The target was a bacterial 2Fe-2S ferredoxin-type domain-containing protein.

Target sequence: MPVLTVKTDKKNITVENGASIIDVCETEETSILFGCRDGACGACMIRVVENPQHLSTIEEHERDFLETMAAREDERLACQCKVLGDVTIEVSE

Starting minibinder sequence: SREAYELLERLKILREKAKKGELTLKDLEEIAEKIKKESKIGHRKLELLINYFRKNPKDYEVAVEEIGAIIEFMERLIKKNQ

All structures and changes in binding described here were predicted by computation, and none was measured.

## Candidate 1: position 65

The first swap changed glutamate 65 to histidine in helix 4 of the binder. The starting design had no reliable placement on the target, so Glu65 had no known partners. Binding was predicted to stay about the same, and the swap was not kept. Replacing the negative charge with a mostly neutral ring left the placement uncertain.

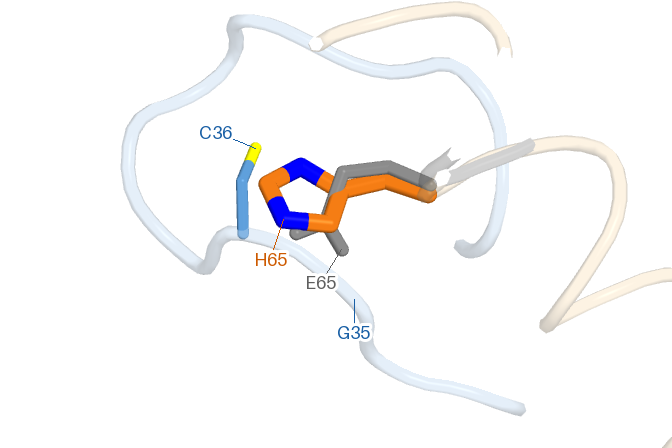
Glutamate 65 to histidine, with the old side chain in gray, the new one in orange, and target residues Gly35 and Cys36 in blue. Here and below, any dashes link polar atoms that lie close in one sampled model; the discussion ignores those that don't recur across predictions.

## Candidate 2: position 52

In helix 3, this candidate changed the binder's tyrosine 52 to serine, replacing a large ring of unknown contacts with a small polar group. The swap was predicted to diminish binding and was dropped. The candidate did not dock reliably either, so the loss of aromatic packing surface was only a possible cause.

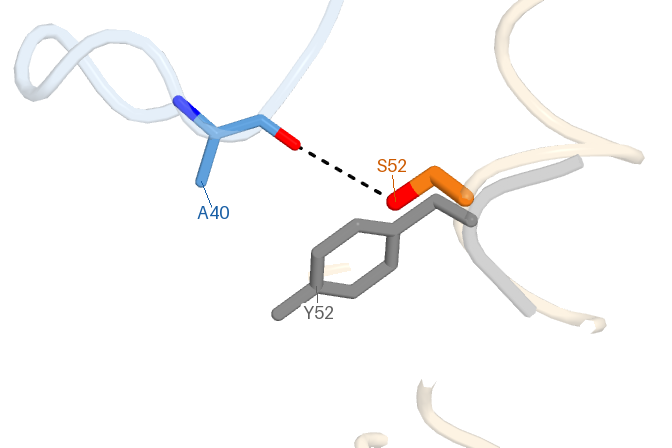
Tyrosine 52 to serine near target Ala40, with the old binder overlaid on the new pose.

## Candidate 3: position 51

Next came asparagine 51 to tryptophan, at a neighboring binder position whose partners were equally uncertain. The bulky aromatic side chain was predicted to diminish binding, and the asparagine stayed. No dependable interface emerged that could explain the loss.

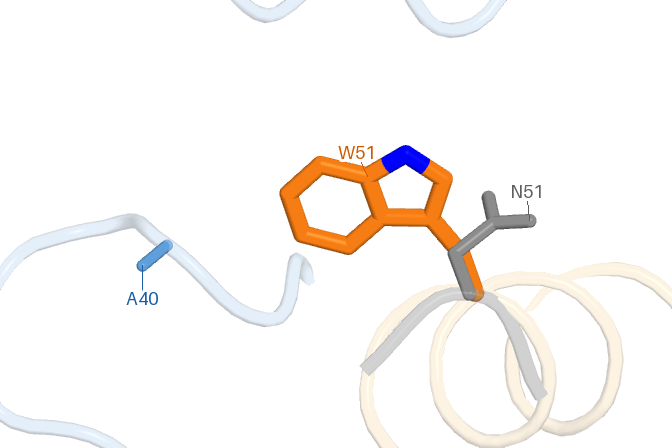
Asparagine 51 to tryptophan near target Ala40, with the old binder overlaid on the new pose.

## Candidate 4: position 81

Near the end of the binder's helix 4, the swap was asparagine 81 to histidine. No contacts could be assigned to Asn81. Predicted binding was essentially unchanged, and the starting design remained the best design so far. Exchanging one polar side chain for another left the docking unresolved.

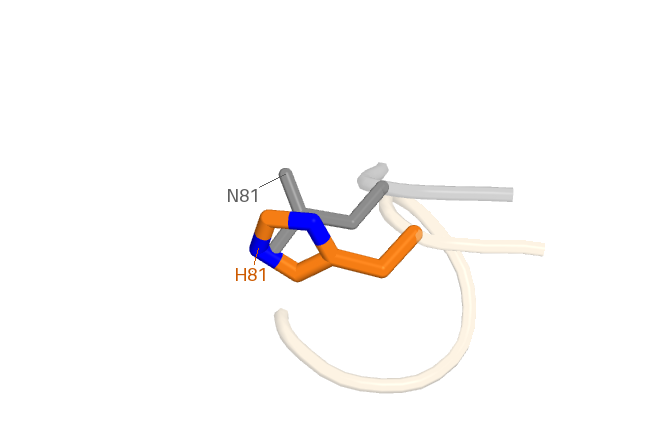
Asparagine 81 to histidine, with no target residue near enough to be drawn.

## Candidate 5: position 44

This candidate changed arginine 44 to isoleucine in helix 3 of the binder, where the arginine had no established partner. The swap was predicted to diminish binding and was discarded. Losing a positive charge may have been unhelpful against a target rich in acidic residues, though the complex was too uncertain to show this.

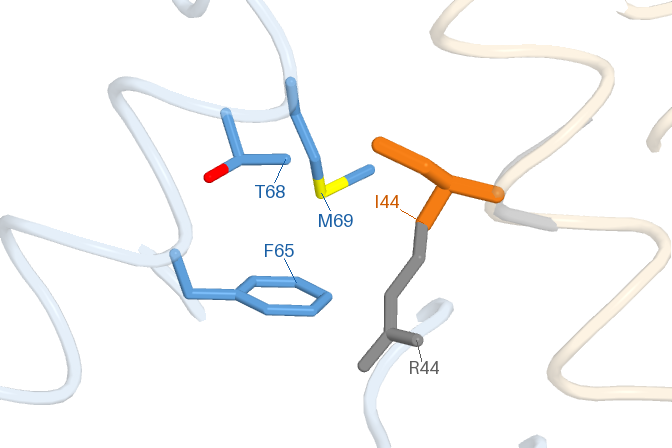
Arginine 44 to isoleucine with target Phe65, Thr68 and Met69, the old binder superposed on the new pose.

## Candidate 6: an aromatic ring at position 48

Changing leucine 48 to phenylalanine enlarged a hydrophobic side chain in the binder's helix 3. What Leu48 touched in the starting design was unclear. The ring was predicted to diminish binding, so the leucine was retained. There was again no trustworthy placement from which to read a cause.

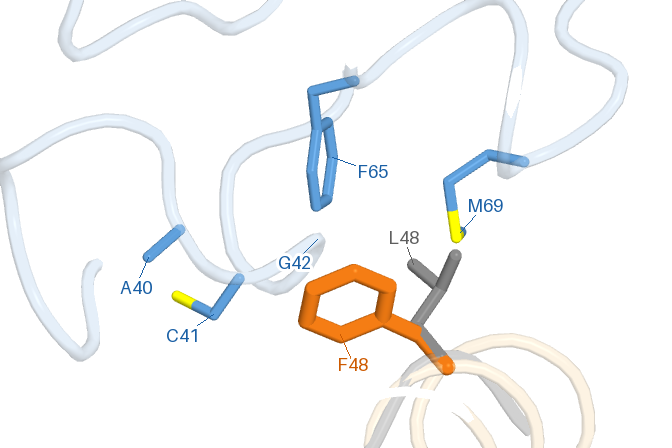
Leucine 48 to phenylalanine with target Ala40, Cys41, Gly42, Phe65 and Met69, the old binder superposed on the new pose.

## Candidate 7: a charge at position 48

At the same binder position, still without defined contacts, the next swap was leucine 48 to lysine. It was also predicted to diminish binding and was set aside. The lysine's partners could not be identified. Since both a ring and a charged chain fared worse, the position may have suited a medium-sized aliphatic residue.

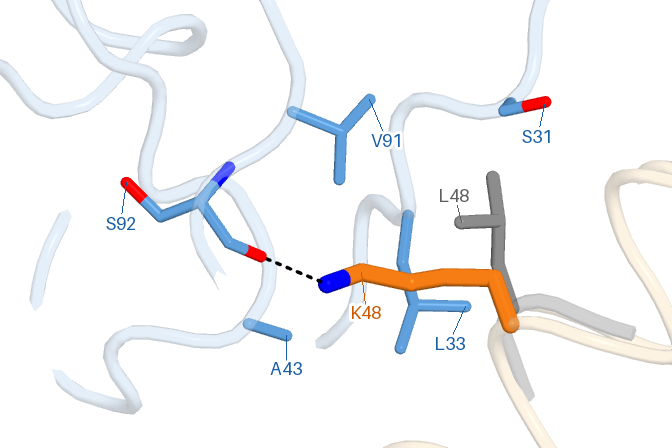
Leucine 48 to lysine with target Ser31, Leu33, Ala43, Val91 and Ser92, the old binder superposed on the new pose.

## Candidate 8: position 40

This candidate changed lysine 40 to histidine, earlier in the binder's helix 3, where the lysine's contacts were undetermined. The swap was predicted to leave binding much as it was and was not carried forward. With the shorter, less basic side chain, the binder still had no settled position on the target.

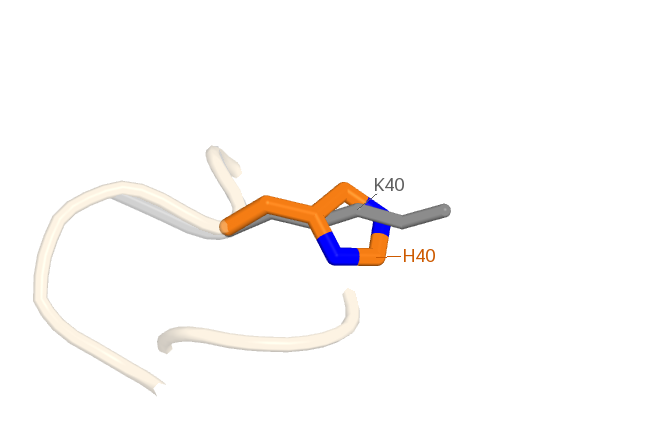
Lysine 40 to histidine, with no target residue within drawing distance.

## Candidate 9: position 69

In helix 4 of the binder, the swap was alanine 69 to tyrosine. Ala69 offered only a methyl group and had no identifiable partner. The tyrosine was predicted to boost binding, and this candidate became the best design so far.

The binder now took up a defined position, with its Tyr69 resting against target Gly35, Cys41 and Ala43. These small loop residues leave their backbone accessible, and a broad, flat ring probably covered a surface that alanine could not reach.

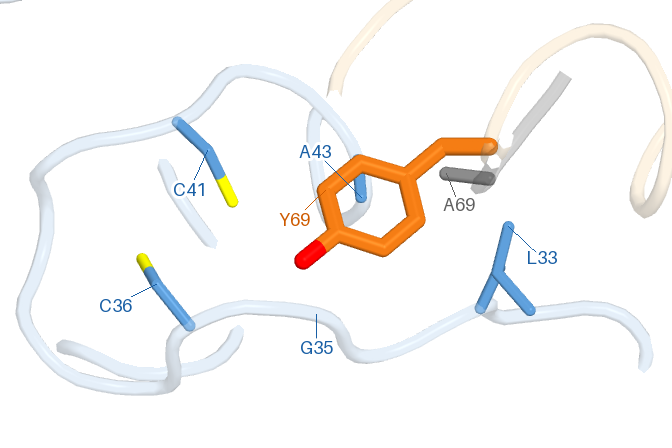
Alanine 69 to tyrosine with target Leu33, Gly35, Cys36, Cys41 and Ala43.

## Candidate 10: position 65

The swap of glutamate 65 to histidine was repeated, this time on the binder carrying Tyr69. Glu65, one turn away on helix 4, made no consistent contact with the target. The swap was predicted to boost binding greatly, and the design with both His65 and Tyr69 became the best design so far.

His65 had no consistent target partner either, but the interface shifted elsewhere. Binder Ile41 gained contact with target Val91, and binder Tyr52 with target Met69. The backbone hydrogen bond between binder Arg44 and target Glu93 disappeared, as did the contact of binder Phe73 with target Val91 and the salt bridge from binder Lys80 to target Asp9.

Direct contacts did not explain the gain. Removing a negative charge may have eased repulsion from the acidic target or let helix 3 settle differently. Because the same swap had been neutral in the starting design, its benefit appeared to depend on Tyr69.

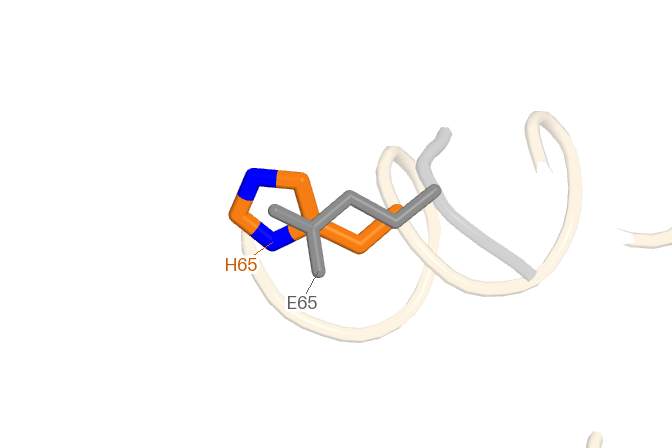
Glutamate 65 to histidine, with no target residue close enough to appear.

## Candidate 11: valine at position 66

This candidate changed glutamate 66 to valine in helix 4. The binder's Glu66 lay against target Cys41 and formed a hydrogen bond with the backbone of target Gly42. Valine was predicted to diminish binding sharply and was rejected. The binder no longer docked reliably. A valine side chain cannot form hydrogen bonds, so the swap likely removed an anchor to the target loop.

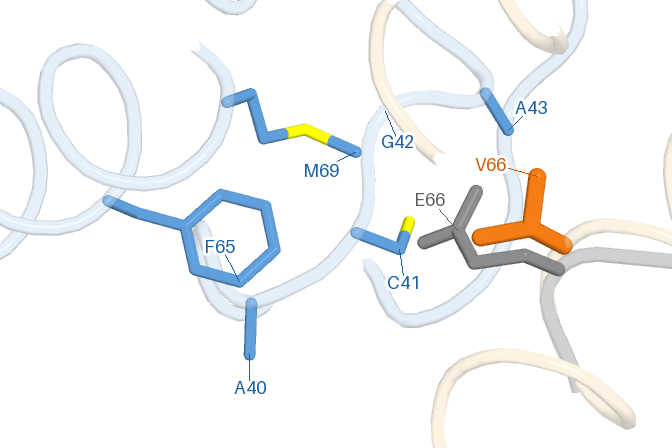
Glutamate 66 to valine, overlaid on the earlier design's pose, with target Ala40, Cys41, Gly42, Ala43, Phe65 and Met69.

## Candidate 12: leucine at position 66

The next swap, glutamate 66 to leucine, replaced the same binder residue that engaged target Cys41 and Gly42. It was predicted to diminish binding by a wide margin, and Glu66 stayed. The placement again became uncertain. Leucine is longer than valine and more favorable in a helix, which suggested that the missing polar group was the shared problem.

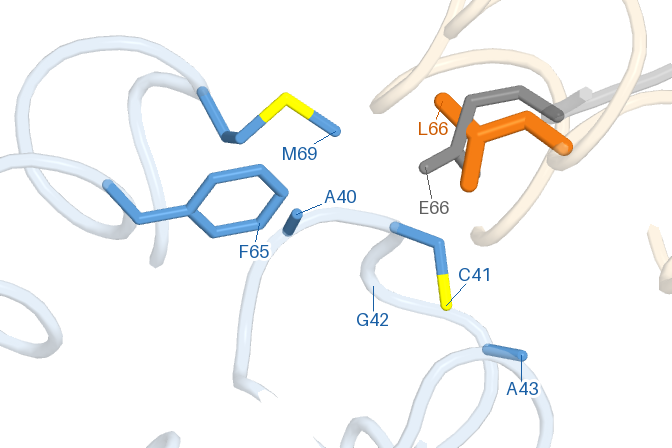
Glutamate 66 to leucine with target Ala40, Cys41, Gly42, Ala43, Phe65 and Met69.

## Candidate 13: position 41

In the binder's helix 3, this candidate changed isoleucine 41 to phenylalanine. Ile41 sat against Val91, on a strand of the target. The swap was predicted to diminish binding severely and was not kept. No reliable complex remained to inspect, but the larger, rigid ring may not have fitted where the branched aliphatic side chains had met.

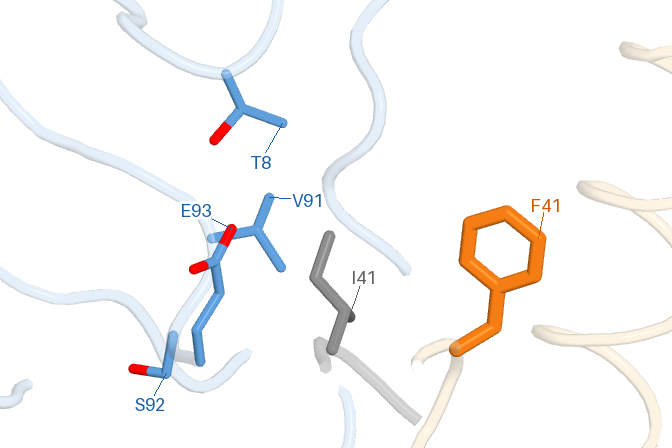
Isoleucine 41 to phenylalanine, overlaid on the earlier design's pose, with target Thr8, Val91, Ser92 and Glu93.

## Candidate 14: position 52

Here the swap was tyrosine 52 to leucine. From helix 3, the binder's Tyr52 spanned Phe65, Thr68 and Met69 on a target helix. Leucine was predicted to diminish binding greatly, leaving the best design so far unchanged.

Leu52 still reached target Phe65 and Met69 but missed Thr68. Binder Lys40 and Ile41 lost their respective contacts with target Glu93 and Val91, and binder Tyr69 lost a hydrogen bond to the backbone of target Cys36. Meanwhile, the contacts of binder Arg44, Phe73 and Lys80 that had vanished in candidate 10 returned. The binder seemed to have slipped back toward its earlier arrangement. Together with the result for serine, this suggested that the position needed the breadth of the tyrosine ring.

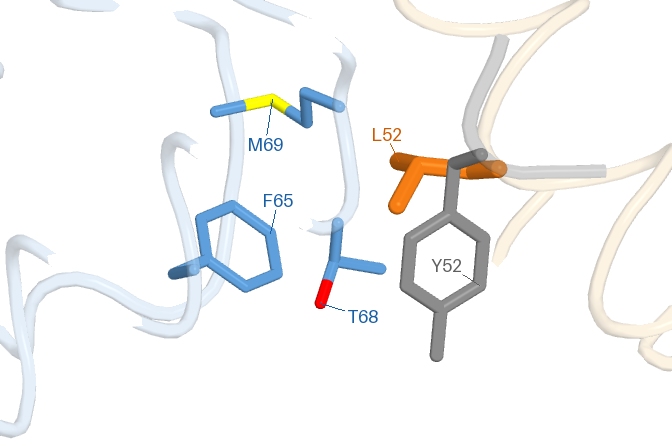
Tyrosine 52 to leucine with target Phe65, Thr68 and Met69.

## Candidate 15: position 73

This candidate changed phenylalanine 73 to isoleucine in helix 4, where the binder's ring only grazed target Leu33. The swap was predicted to diminish binding steeply and was dropped.

Ile73 made fuller contact with target Leu33, and binder Lys45 gained packing against target Ala43, so the contacts did not account for the loss. The phenylalanine may have helped to hold the binder's own helices in place.

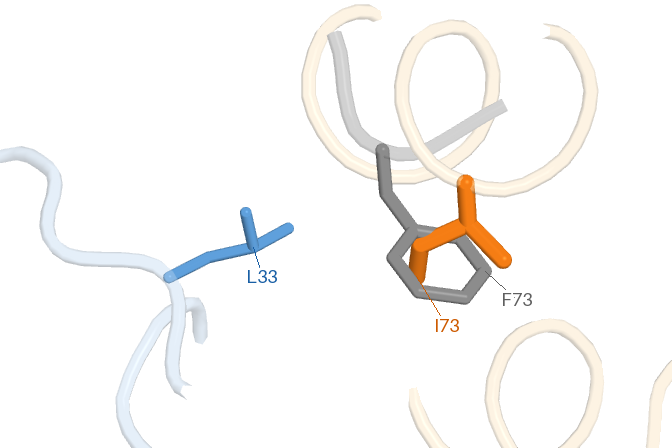
Phenylalanine 73 to isoleucine beside target Leu33.

## Candidate 16: position 44

Changing arginine 44 to lysine preserved a positive charge on helix 3. The binder's Arg44 formed a salt bridge with target Glu75 and lay along target Arg72, Ser92 and Glu93, close to the like charge of Arg72. Lysine was predicted to diminish binding greatly, and the arginine was retained.

The candidate had no dependable placement. Charge alone was apparently insufficient: arginine's flat guanidinium group can share several hydrogen bonds and stack against another arginine, which neither lysine nor the earlier isoleucine could reproduce.

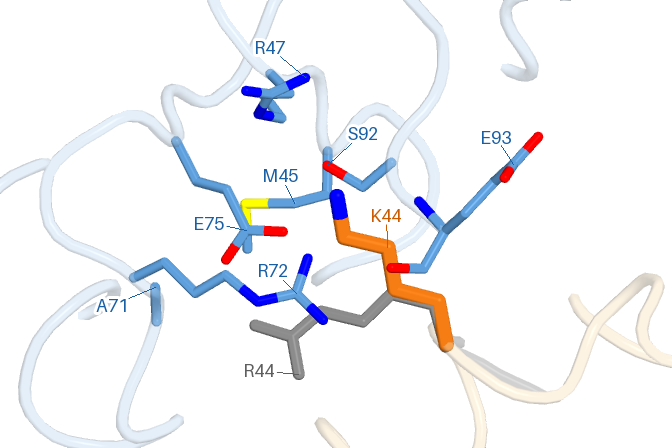
Arginine 44 to lysine, overlaid on the earlier design's pose, with target Met45, Arg47, Ala71, Arg72, Glu75, Ser92 and Glu93.

## Candidate 17: isoleucine at position 66

The swap of glutamate 66 to isoleucine returned to the binder residue that touched target Cys41 and bonded to the Gly42 backbone. It was predicted to diminish binding heavily and was discarded. The binder adopted a different orientation, with its Ile66 against target Ala43. That hydrophobic contact seemed a poor substitute for the hydrogen bond.

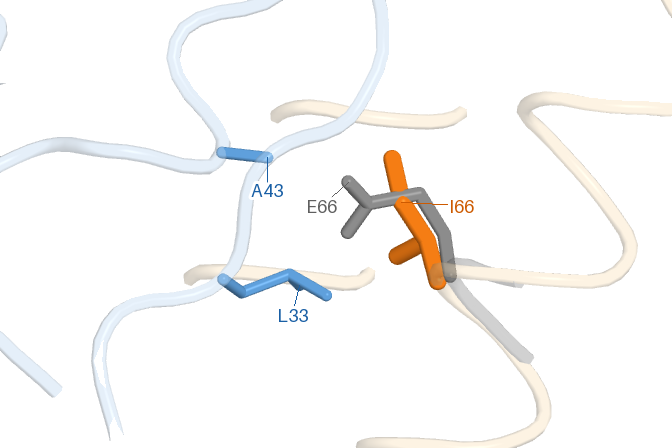
Glutamate 66 to isoleucine with target Leu33 and Ala43, the old binder superposed on the new pose.

## Candidate 18: histidine at position 66

This candidate changed glutamate 66 to histidine, putting a polar ring where the binder met target Cys41 and Gly42. The swap was predicted to diminish binding sharply and was not adopted. The docking became unreliable. Histidine can form hydrogen bonds, so its result, alongside those of valine, leucine and isoleucine, suggested a need for glutamate's particular reach and carboxylate group.

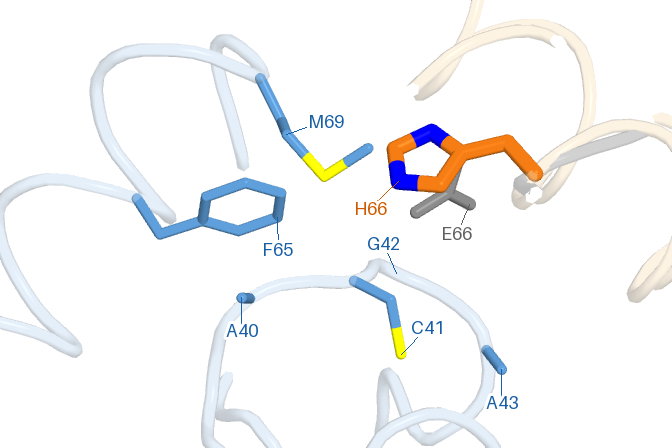
Glutamate 66 to histidine, overlaid on the earlier design's pose, with target Ala40, Cys41, Gly42, Ala43, Phe65 and Met69.

## The resulting design

The best design overall was candidate 10, which combined alanine 69 to tyrosine with glutamate 65 to histidine. It was predicted to bind far better than the starting design, and its interface was modelled with confidence.

Final sequence: SREAYELLERLKILREKAKKGELTLKDLEEIAEKIKKESKIGHRKLELLINYFRKNPKDYEVAVHEIGYIIEFMERLIKKNQ

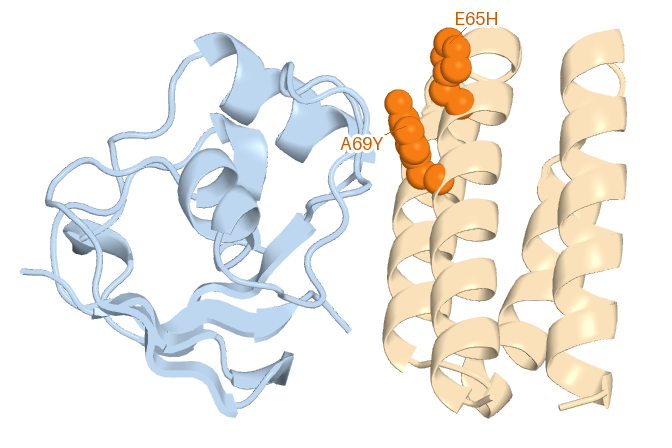
The whole final complex, with the target in pale blue, the binder in pale orange, and the changed side chains, His65 and Tyr69, as orange spheres.

## What the predictions favored

On the binder's helix 4, the predictions favored side chains that engaged the backbone and small residues of the target's cysteine-bearing loop. Tyr69 covered target Gly35, Cys41 and Ala43 and hydrogen-bonded to the Cys36 backbone, while binder Glu66 bonded to the backbone of target Gly42. With that tyrosine present, histidine was strongly preferred to glutamate at binder position 65. Binder Glu72 and Arg76, which were never varied, rested against target Leu33.

On helix 3, the favored residues were a branched aliphatic Ile41 against target Val91, Arg44 paired with target Glu75, a medium-sized hydrophobic Leu48 against target Met45 and Met69, and an aromatic Tyr52 across target Phe65, Thr68 and Met69. Binder Lys45, Asn51 and Lys55 added hydrogen bonds to the backbones of target Ala43, Met69 and Glu67, respectively.

The predictions argued against hydrophobic residues or histidine at binder position 66, phenylalanine at 41, lysine at 44, and smaller side chains at 52 and 73. Isoleucine at 44, phenylalanine or lysine at 48, and tryptophan at 51 were also disfavored, though they were tried only before the binder had a defined placement. Keeping a residue's charge or hydrophobicity was often not enough, as predicted binding to this target also appeared to depend on side-chain shape and on hydrogen bonds to its exposed backbone.